The target is a bacterial DUF1499 domain-containing protein. The site lies mostly on loops, E41 to D48 and E97 to N99, together with strand residues Q100 and V101 and helix residues K126, G127 and M130. The binder is a nanobody, numbered sequentially along its chain.

Target sequence: MYIGNSKVPDHLGVVDGRLAPLPDSPNAVSSQTDNPEKRVEPLPILGDKVNSMEKIKQAILAYGGSTIVNEREEYIHVVFSTPRMKYKDDVEFYIDEANQVIHIRSASRVGHSDLGLNRKRYEELKGLYMQ

Starting nanobody: EVQLVESGGGLVQAGGSLRLSCAASGRTSSIIYMGWFRQAPGKERTFVARIEWSDGSTYYADSVKGRFTISRDNAKNTVYLQMNSLKPEDTAIYYCAAFTDSSSGGISRYWGQGTQVTVSS

The two are predicted to dock like this:
Amino acid sequence: MYIGNSKVPDHLGVVDGRLAPLPDSPNAVSSQTDNPEKRVEPLPILGDKVNSMEKIKQAILAYGGSTIVNEREEYIHVVFSTPRMKYKDDVEFYIDEANQVIHIRSASRVGHSDLGLNRKRYEELKGLYMQ
Amino acid sequence: EVQLVESGGGLVQAGGSLRLSCAASGRTSSIIYMGWFRQAPGKERTFVARIEWSDGSTYYADSVKGRFTISRDNAKNTVYLQMNSLKPEDTAIYYCAAFTDSSSGGISRYWGQGTQVTVSS
């Protein structure tokens, strides 16, 4: 087994049209969770899949503080680091062409109070994406 | 805040045509796009066609390209789906959907009640 799996959780990605379930972290958000306290709305697809992925990447770059970990035609995984460098947040976007939405999952790798950072960052990314 | 009313479904023989309509009411100024989805028996609801509200651009699922045409009547806040060369595999409940930008910061999707389309061989 390759041991250099860079701390990226093994369960991330898309299975049967769904992003991974959320962890117990109090501030995680997803557009596919059954937990209403952690639920956010998905993004609309703008143009086609290619255009939407480009707009997602431009929003990520404009927000800053991140590294793209994995990118496919309909999926992107990015890691955001807090200014104090202690915490990493995994943010995933999945372009669901069958349902014509873009799903999101944003979760911290460790449990900590982040004053709603996962939700707040998503709202800012959404604003940048919709420009 | 957006209500959607579909009409135009029915029974038609293979090779025939139907035209579906969906009238939107309520806060229609928040609509980003509208479209059609369908759910065949025992299957998940899947995308058929959509039309962008701002510029009228259209997008189609591969299975319907060249046979179905989505259009919009701006004055009536209504979208249409012209379905030609119908096949038995087009049999499904057809749902109108609207994707809206919300003043509360969310992005919402609204569904109509659905209209049955049955294509007999």

Every structure and outcome here is computed, with no experiment behind it. Each variant is built on, and compared with, the best design so far, called the template.

## Variant 1: position 59

Binder Y59, in CDR2, rests against target G47 and D48. Is Y59→E worth synthesizing for tighter binding?

Prediction: No, it probably binds far worse. No reliable pose emerges. Glutamate likely gives up the ring's packing while bringing a negative charge close to target D48.

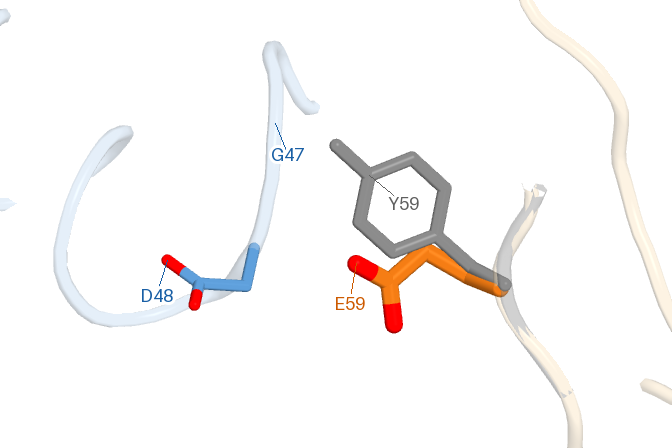
Y59→E laid onto the template's pose near target G47 and D48, with the old side chain gray, the new one orange and target residues blue. Dashes in these pictures mark polar contacts in a single prediction; the text follows the consensus of the predictions, so the two can differ.

## Variant 2: positions 33, 99 and 106

Binder Y33 packs on target P44 and hydrogen-bonds to the target's Q100 backbone. Binder F99 contacts target P44 and V101, while binder G106 grazes target E41 and K126. Does Y33→A/F99→Y/G106→R leave affinity intact?

Prediction: No, affinity drops steeply. The model cannot place this variant with confidence, and no single edit can be blamed.

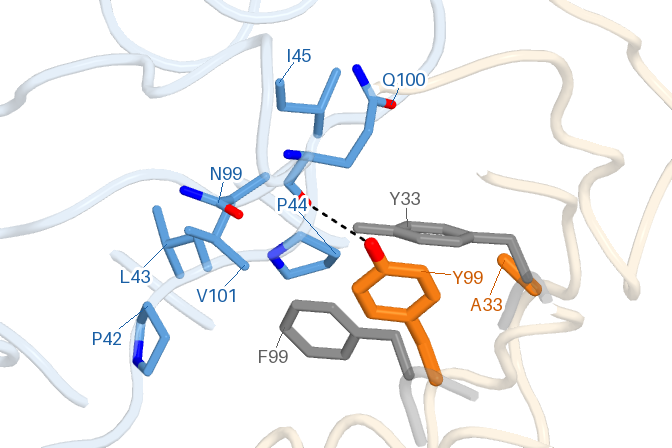
F99→Y and Y33→A near target P44, Q100 and V101.

## Variant 3: position 33

Could Y33→N, replacing the CDR1 ring that meets target P44 and Q100, give a tighter hold?

Prediction: Yes, a much tighter one. N33 only brushes target P44 and I45, while binder D101 gains packing on target M130. Local contacts do not explain the gain; perhaps a small polar residue lets the neighboring loops settle better. This variant becomes the template.

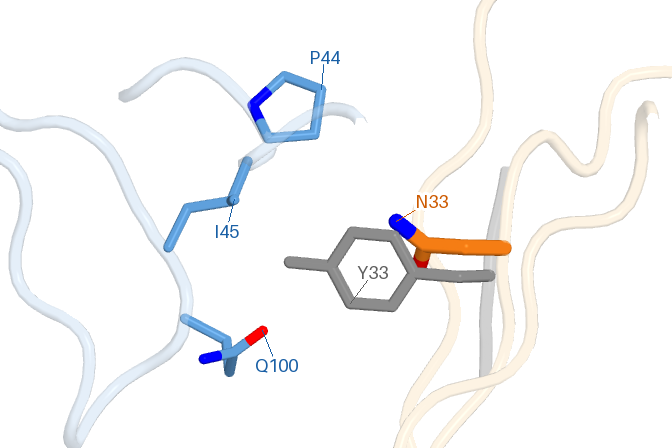
Y33→N beside target P44, I45 and Q100.

## Variant 4: position 109

Binder R109, in CDR3, hydrogen-bonds to the backbone of target N99. Which binds more tightly, R109→Y or the template?

Prediction: The template does. Tyrosine packs on target V101, but the hydrogen bond disappears, as does binder F47's packing on target A98. Arginine's long reach as a hydrogen-bond donor seems more useful here than a ring.

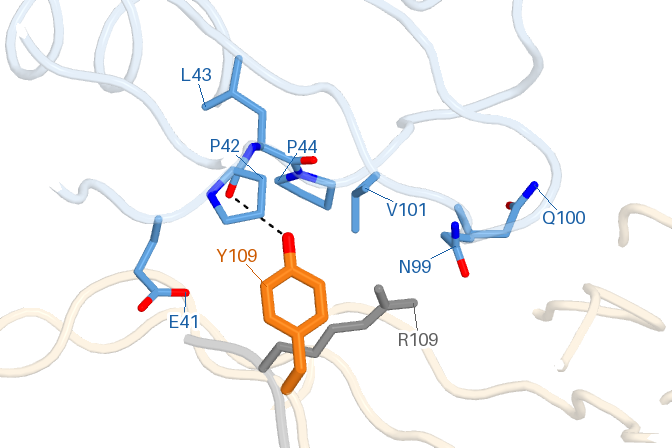
R109→Y near target N99, Q100 and V101.

## Variant 5: positions 52, 59 and 99

Binder E52 hydrogen-bonds to the backbone of target G47. Binder Y59 lies on target G47 and D48, and binder F99 on target P44 and V101. Is E52→D/Y59→M/F99→N neutral for binding?

Prediction: No, it is highly detrimental. No dependable binding pose is found. Shortening the acid and removing both rings could each contribute.

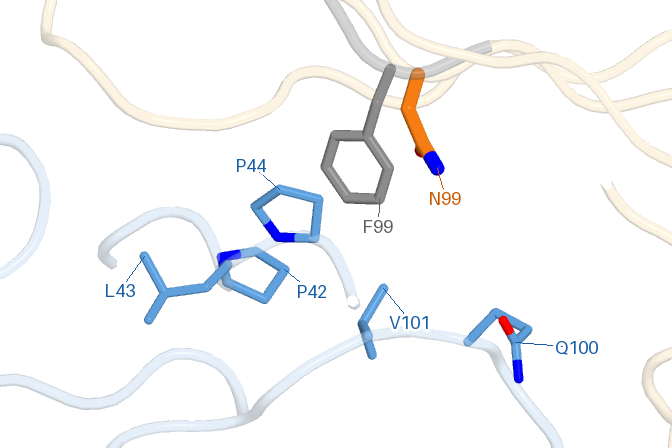
F99→N near target P44 and V101.

## Variant 6: positions 101, 106 and 107

In CDR3, binder D101 packs on target M130, binder G106 has no lasting contact, and binder I107 meets target P44, K126 and M130. Is D101→L/G106→R/I107→V a weaker or stronger partner?

Prediction: Stronger, it appears. L101 stays on M130, R106 makes no consistent contact, and V107 keeps P44 and M130 but loses K126. Leucine may suit methionine better than aspartate does, although its effect is not isolated. All three edits enter the template.

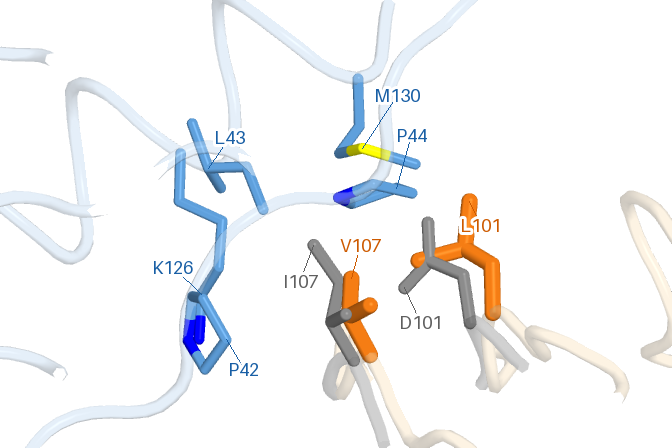
I107→V and D101→L near target P44, K126 and M130.

## Variant 7: position 99

The ring of binder F99 sits against target P44 and V101. Is F99→S worth making for tighter binding?

Prediction: No, it probably binds much worse. Serine makes no sustained contact, and binder E52 loses its hydrogen bond to target G47. The ring likely fills a nonpolar space that serine cannot, steadying the wider interface.

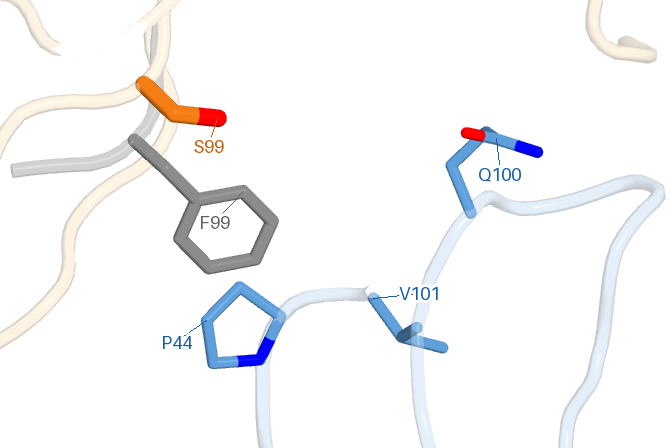
F99→S near target P44, Q100 and V101.

## Variant 8: position 33

Binder N33 now just skims target I45. Does N33→L preserve affinity?

Prediction: No, affinity falls sharply. Leucine lightly touches target P44, I45 and L46, and packing shifts elsewhere. Binder R50 gains target I45 and binder F99 gains target L43, but binder I32, F47 and Y59 lose their packing on target P44, A98 and D48, respectively. Like tyrosine, leucine may be too bulky or too hydrophobic here.

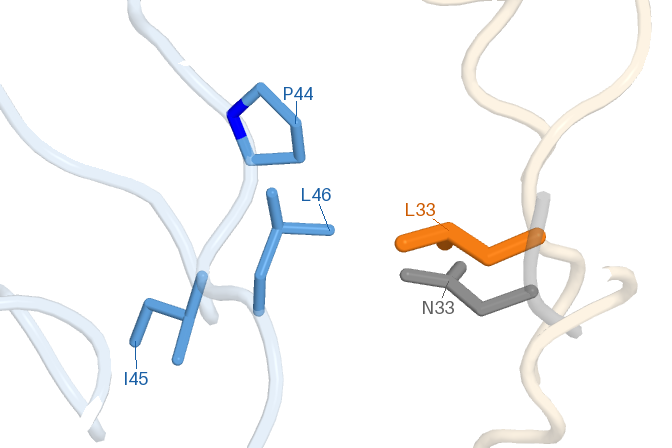
N33→L beside target P44, I45 and L46.

## Variant 9: position 107

Binder V107 packs against target P44 and M130. Could V107→A tighten the hold?

Prediction: No, the hold is far looser. Alanine makes only glancing contact with target E41 and P44. A methyl group seems too short to span the proline and methionine.

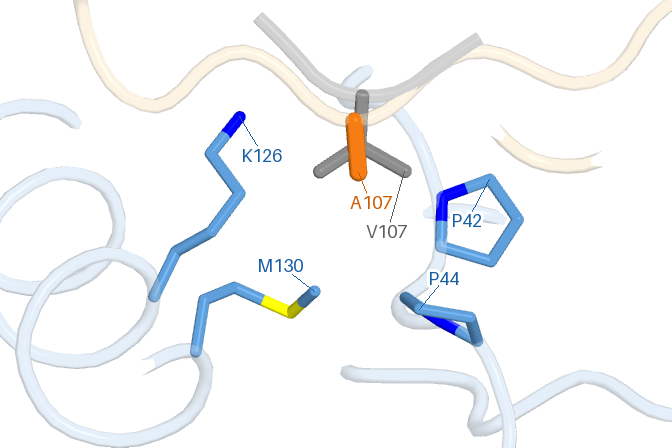
V107→A near target P44, K126 and M130.

## Variant 10: position 32

Binder I32, in CDR1, leans on target P44. Between I32→R and the template, which binds more tightly?

Prediction: The template, by a wide margin. The variant's placement is uncertain. A long, charged side chain probably fits poorly against this nonpolar patch.

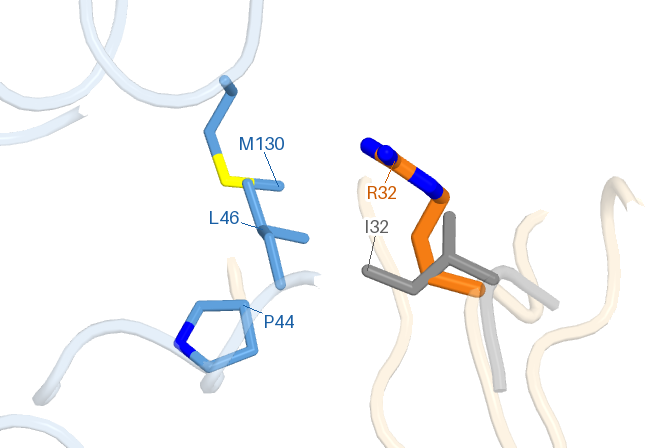
I32→R near target P44, L46 and M130.

## Variant 11: position 107

Is V107→H, at the binder residue bridging target P44 and M130, a neutral change?

Prediction: No, it is very harmful. Histidine packs on target E41 and K126 and hydrogen-bonds to the backbone of target P42, but leaves P44 and M130. The new contacts apparently cannot make up for that nonpolar packing.

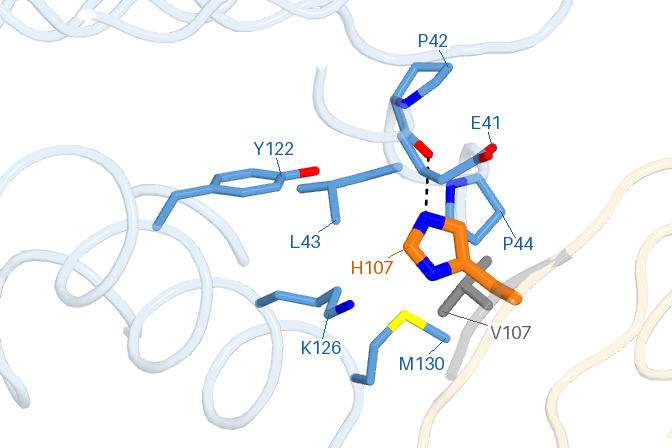
V107→H among target E41, P42, P44, K126 and M130.

## Variant 12: positions 50, 59 and 109

Binder R50 hydrogen-bonds to target Q100 and the target's G47 backbone. Binder Y59 covers target G47 and D48, and binder R109 bonds to the target's N99 backbone. Does R50→S/Y59→H/R109→F make a weaker or stronger partner?

Prediction: Much weaker, it appears. The complex has no trustworthy pose. Losing both arginines' hydrogen bonds is a plausible cause, but the three edits cannot be separated.

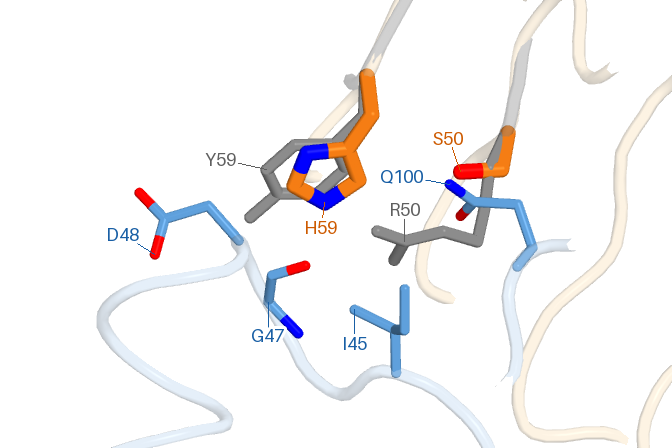
Y59→H and R50→S laid onto the template's pose near target G47, D48 and Q100.

## Variant 13: positions 101, 107 and 108

Binder L101 touches target M130, binder V107 touches target P44 and M130, and binder S108 has no regular contact. Is L101→R/V107→L/S108→T worth synthesizing for tighter binding?

Prediction: Yes, likely worth it. R101 still packs on M130, T108 stays clear, and L107 reaches target L43, P44, K126 and M130. Leucine may fill the space between loop and helix more fully, though the credit belongs to the set. All three edits carry forward.

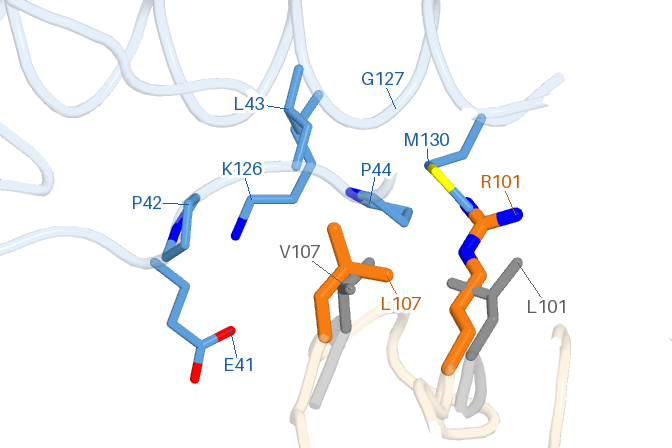
V107→L and L101→R near target L43, P44, K126 and M130.

## Variant 14: position 107

Binder L107 nestles among target L43, P44, K126 and M130. Does L107→Y keep affinity intact?

Prediction: No, affinity drops a long way. Y107 retains all but L43 and adds a hydrogen bond from its backbone to target E41. However, binder F99 leaves target V101, and binder R109 loses a bond to the target's Q100 backbone. The larger ring probably displaces neighboring parts of CDR3.

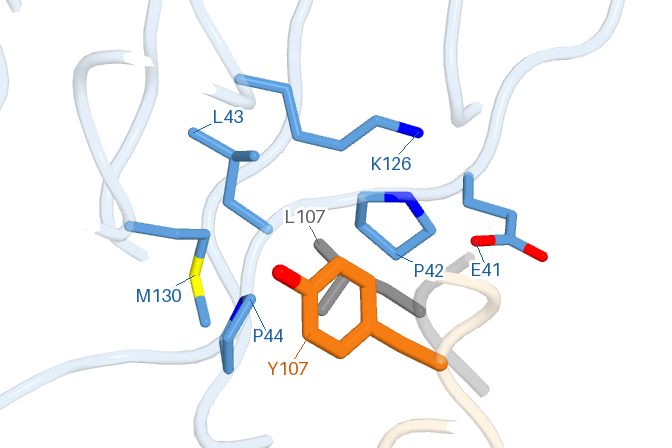
L107→Y among target E41, L43, P44, K126 and M130.

## Variant 15: positions 101, 107 and 109

Binder R101 lies on target M130, binder L107 spans target L43, P44, K126 and M130, and binder R109 bonds to the backbones of target N99 and Q100. Could R101→L/L107→V/R109→L give a tighter hold?

Prediction: No, a much looser one. L101 scarcely reaches M130, V107 keeps only P44 and K126, and L109 grazes target E41 and V101. A salt bridge between binder R106 and target E41 also disappears. L101 and V107 served an earlier template, making the loss of R109 a suspect, though it is not isolated here.

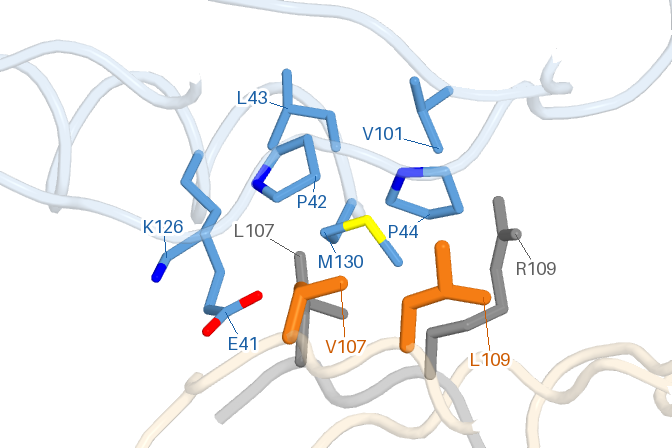
L107→V and R109→L near target E41, P44, V101, K126 and M130.

## Variant 16: position 32

Binder I32 still rests on target P44. Which binds more tightly, I32→V or the template?

Prediction: Neither; they look equivalent. Valine packs on target M130 instead, seemingly trading one nonpolar contact for another. The template keeps I32.

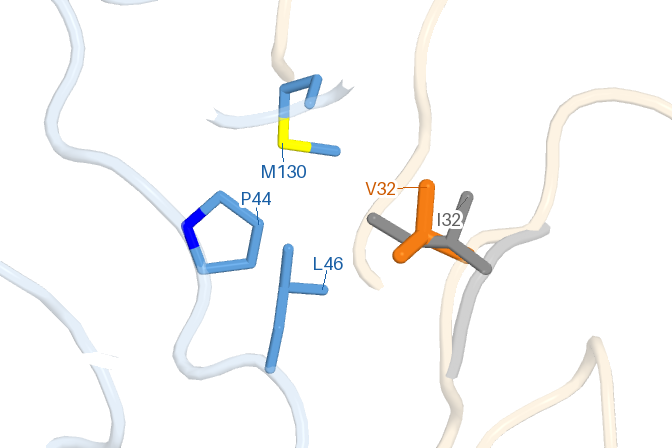
I32→V near target P44, L46 and M130.

## Variant 17: position 50

Binder R50, in CDR2, links target Q100 and the target's G47 backbone through hydrogen bonds. Is R50→T neutral for binding?

Prediction: No, it is severely detrimental. The model settles on no convincing pose. Threonine is probably too short to bridge these separate stretches of the target.

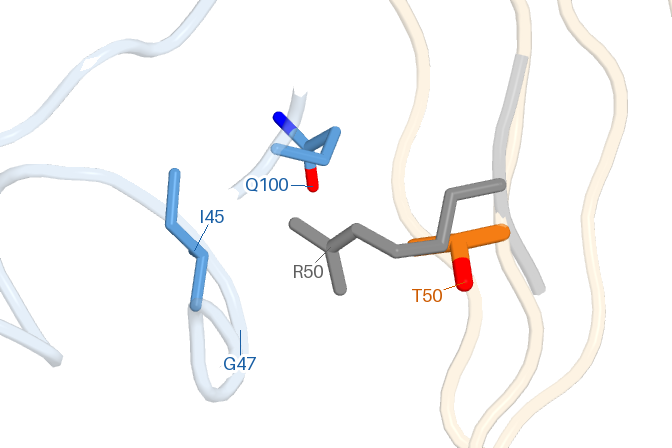
R50→T near target I45, G47 and Q100.

## What this target wants

The best design is variant 13, which carries Y33→N/D101→R/G106→R/I107→L/S108→T relative to the start. It is predicted to bind far better than the starting nanobody, with a confidently modelled interface.

Final nanobody: EVQLVESGGGLVQAGGSLRLSCAASGRTSSIINMGWFRQAPGKERTFVARIEWSDGSTYYADSVKGRFTISRDNAKNTVYLQMNSLKPEDTAIYYCAAFTRSSSGRLTRYWGQGTQVTVSS

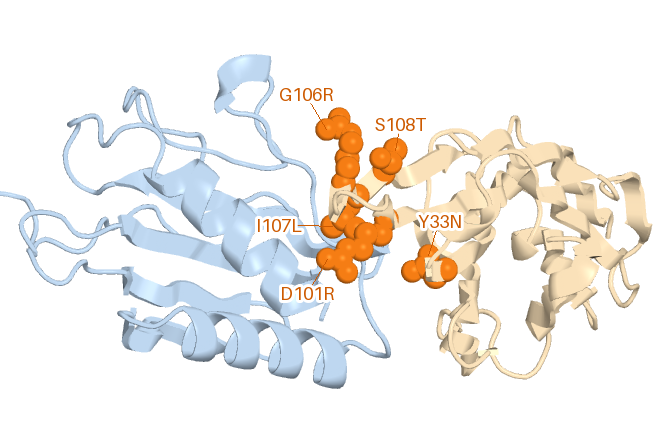
The final complex, with the target pale blue, the binder pale orange and side chains that differ from the start shown as orange spheres.

The predictions favor nonpolar packing around target P44, supplied by binder F99, isoleucine at binder 32 (valine does about as well), and a medium-sized aliphatic residue at binder 107. The best design uses leucine there, reaching target L43, K126 and M130 as well. Binder 33 fares best with small, polar asparagine.

Around that core, they favor long hydrogen-bond donors: binder R50 for target G47 and Q100, and binder R109 for the target's N99 and Q100 backbone. Binder Y59 covers target G47 and D48, with binder E52 also bonding to G47. Framework F37 and F47, never varied, pack along target A98 to Q100, and F47 pairs its backbone with A98. Binder R101 on target M130 and binder R106 on target E41 complete the interface, though neither was tested alone.

The predictions argue against arginine at binder 32, leucine or tyrosine at 33, glutamate at 59, serine at 99, alanine or a ring at 107, and giving up the arginines at 50 and 109.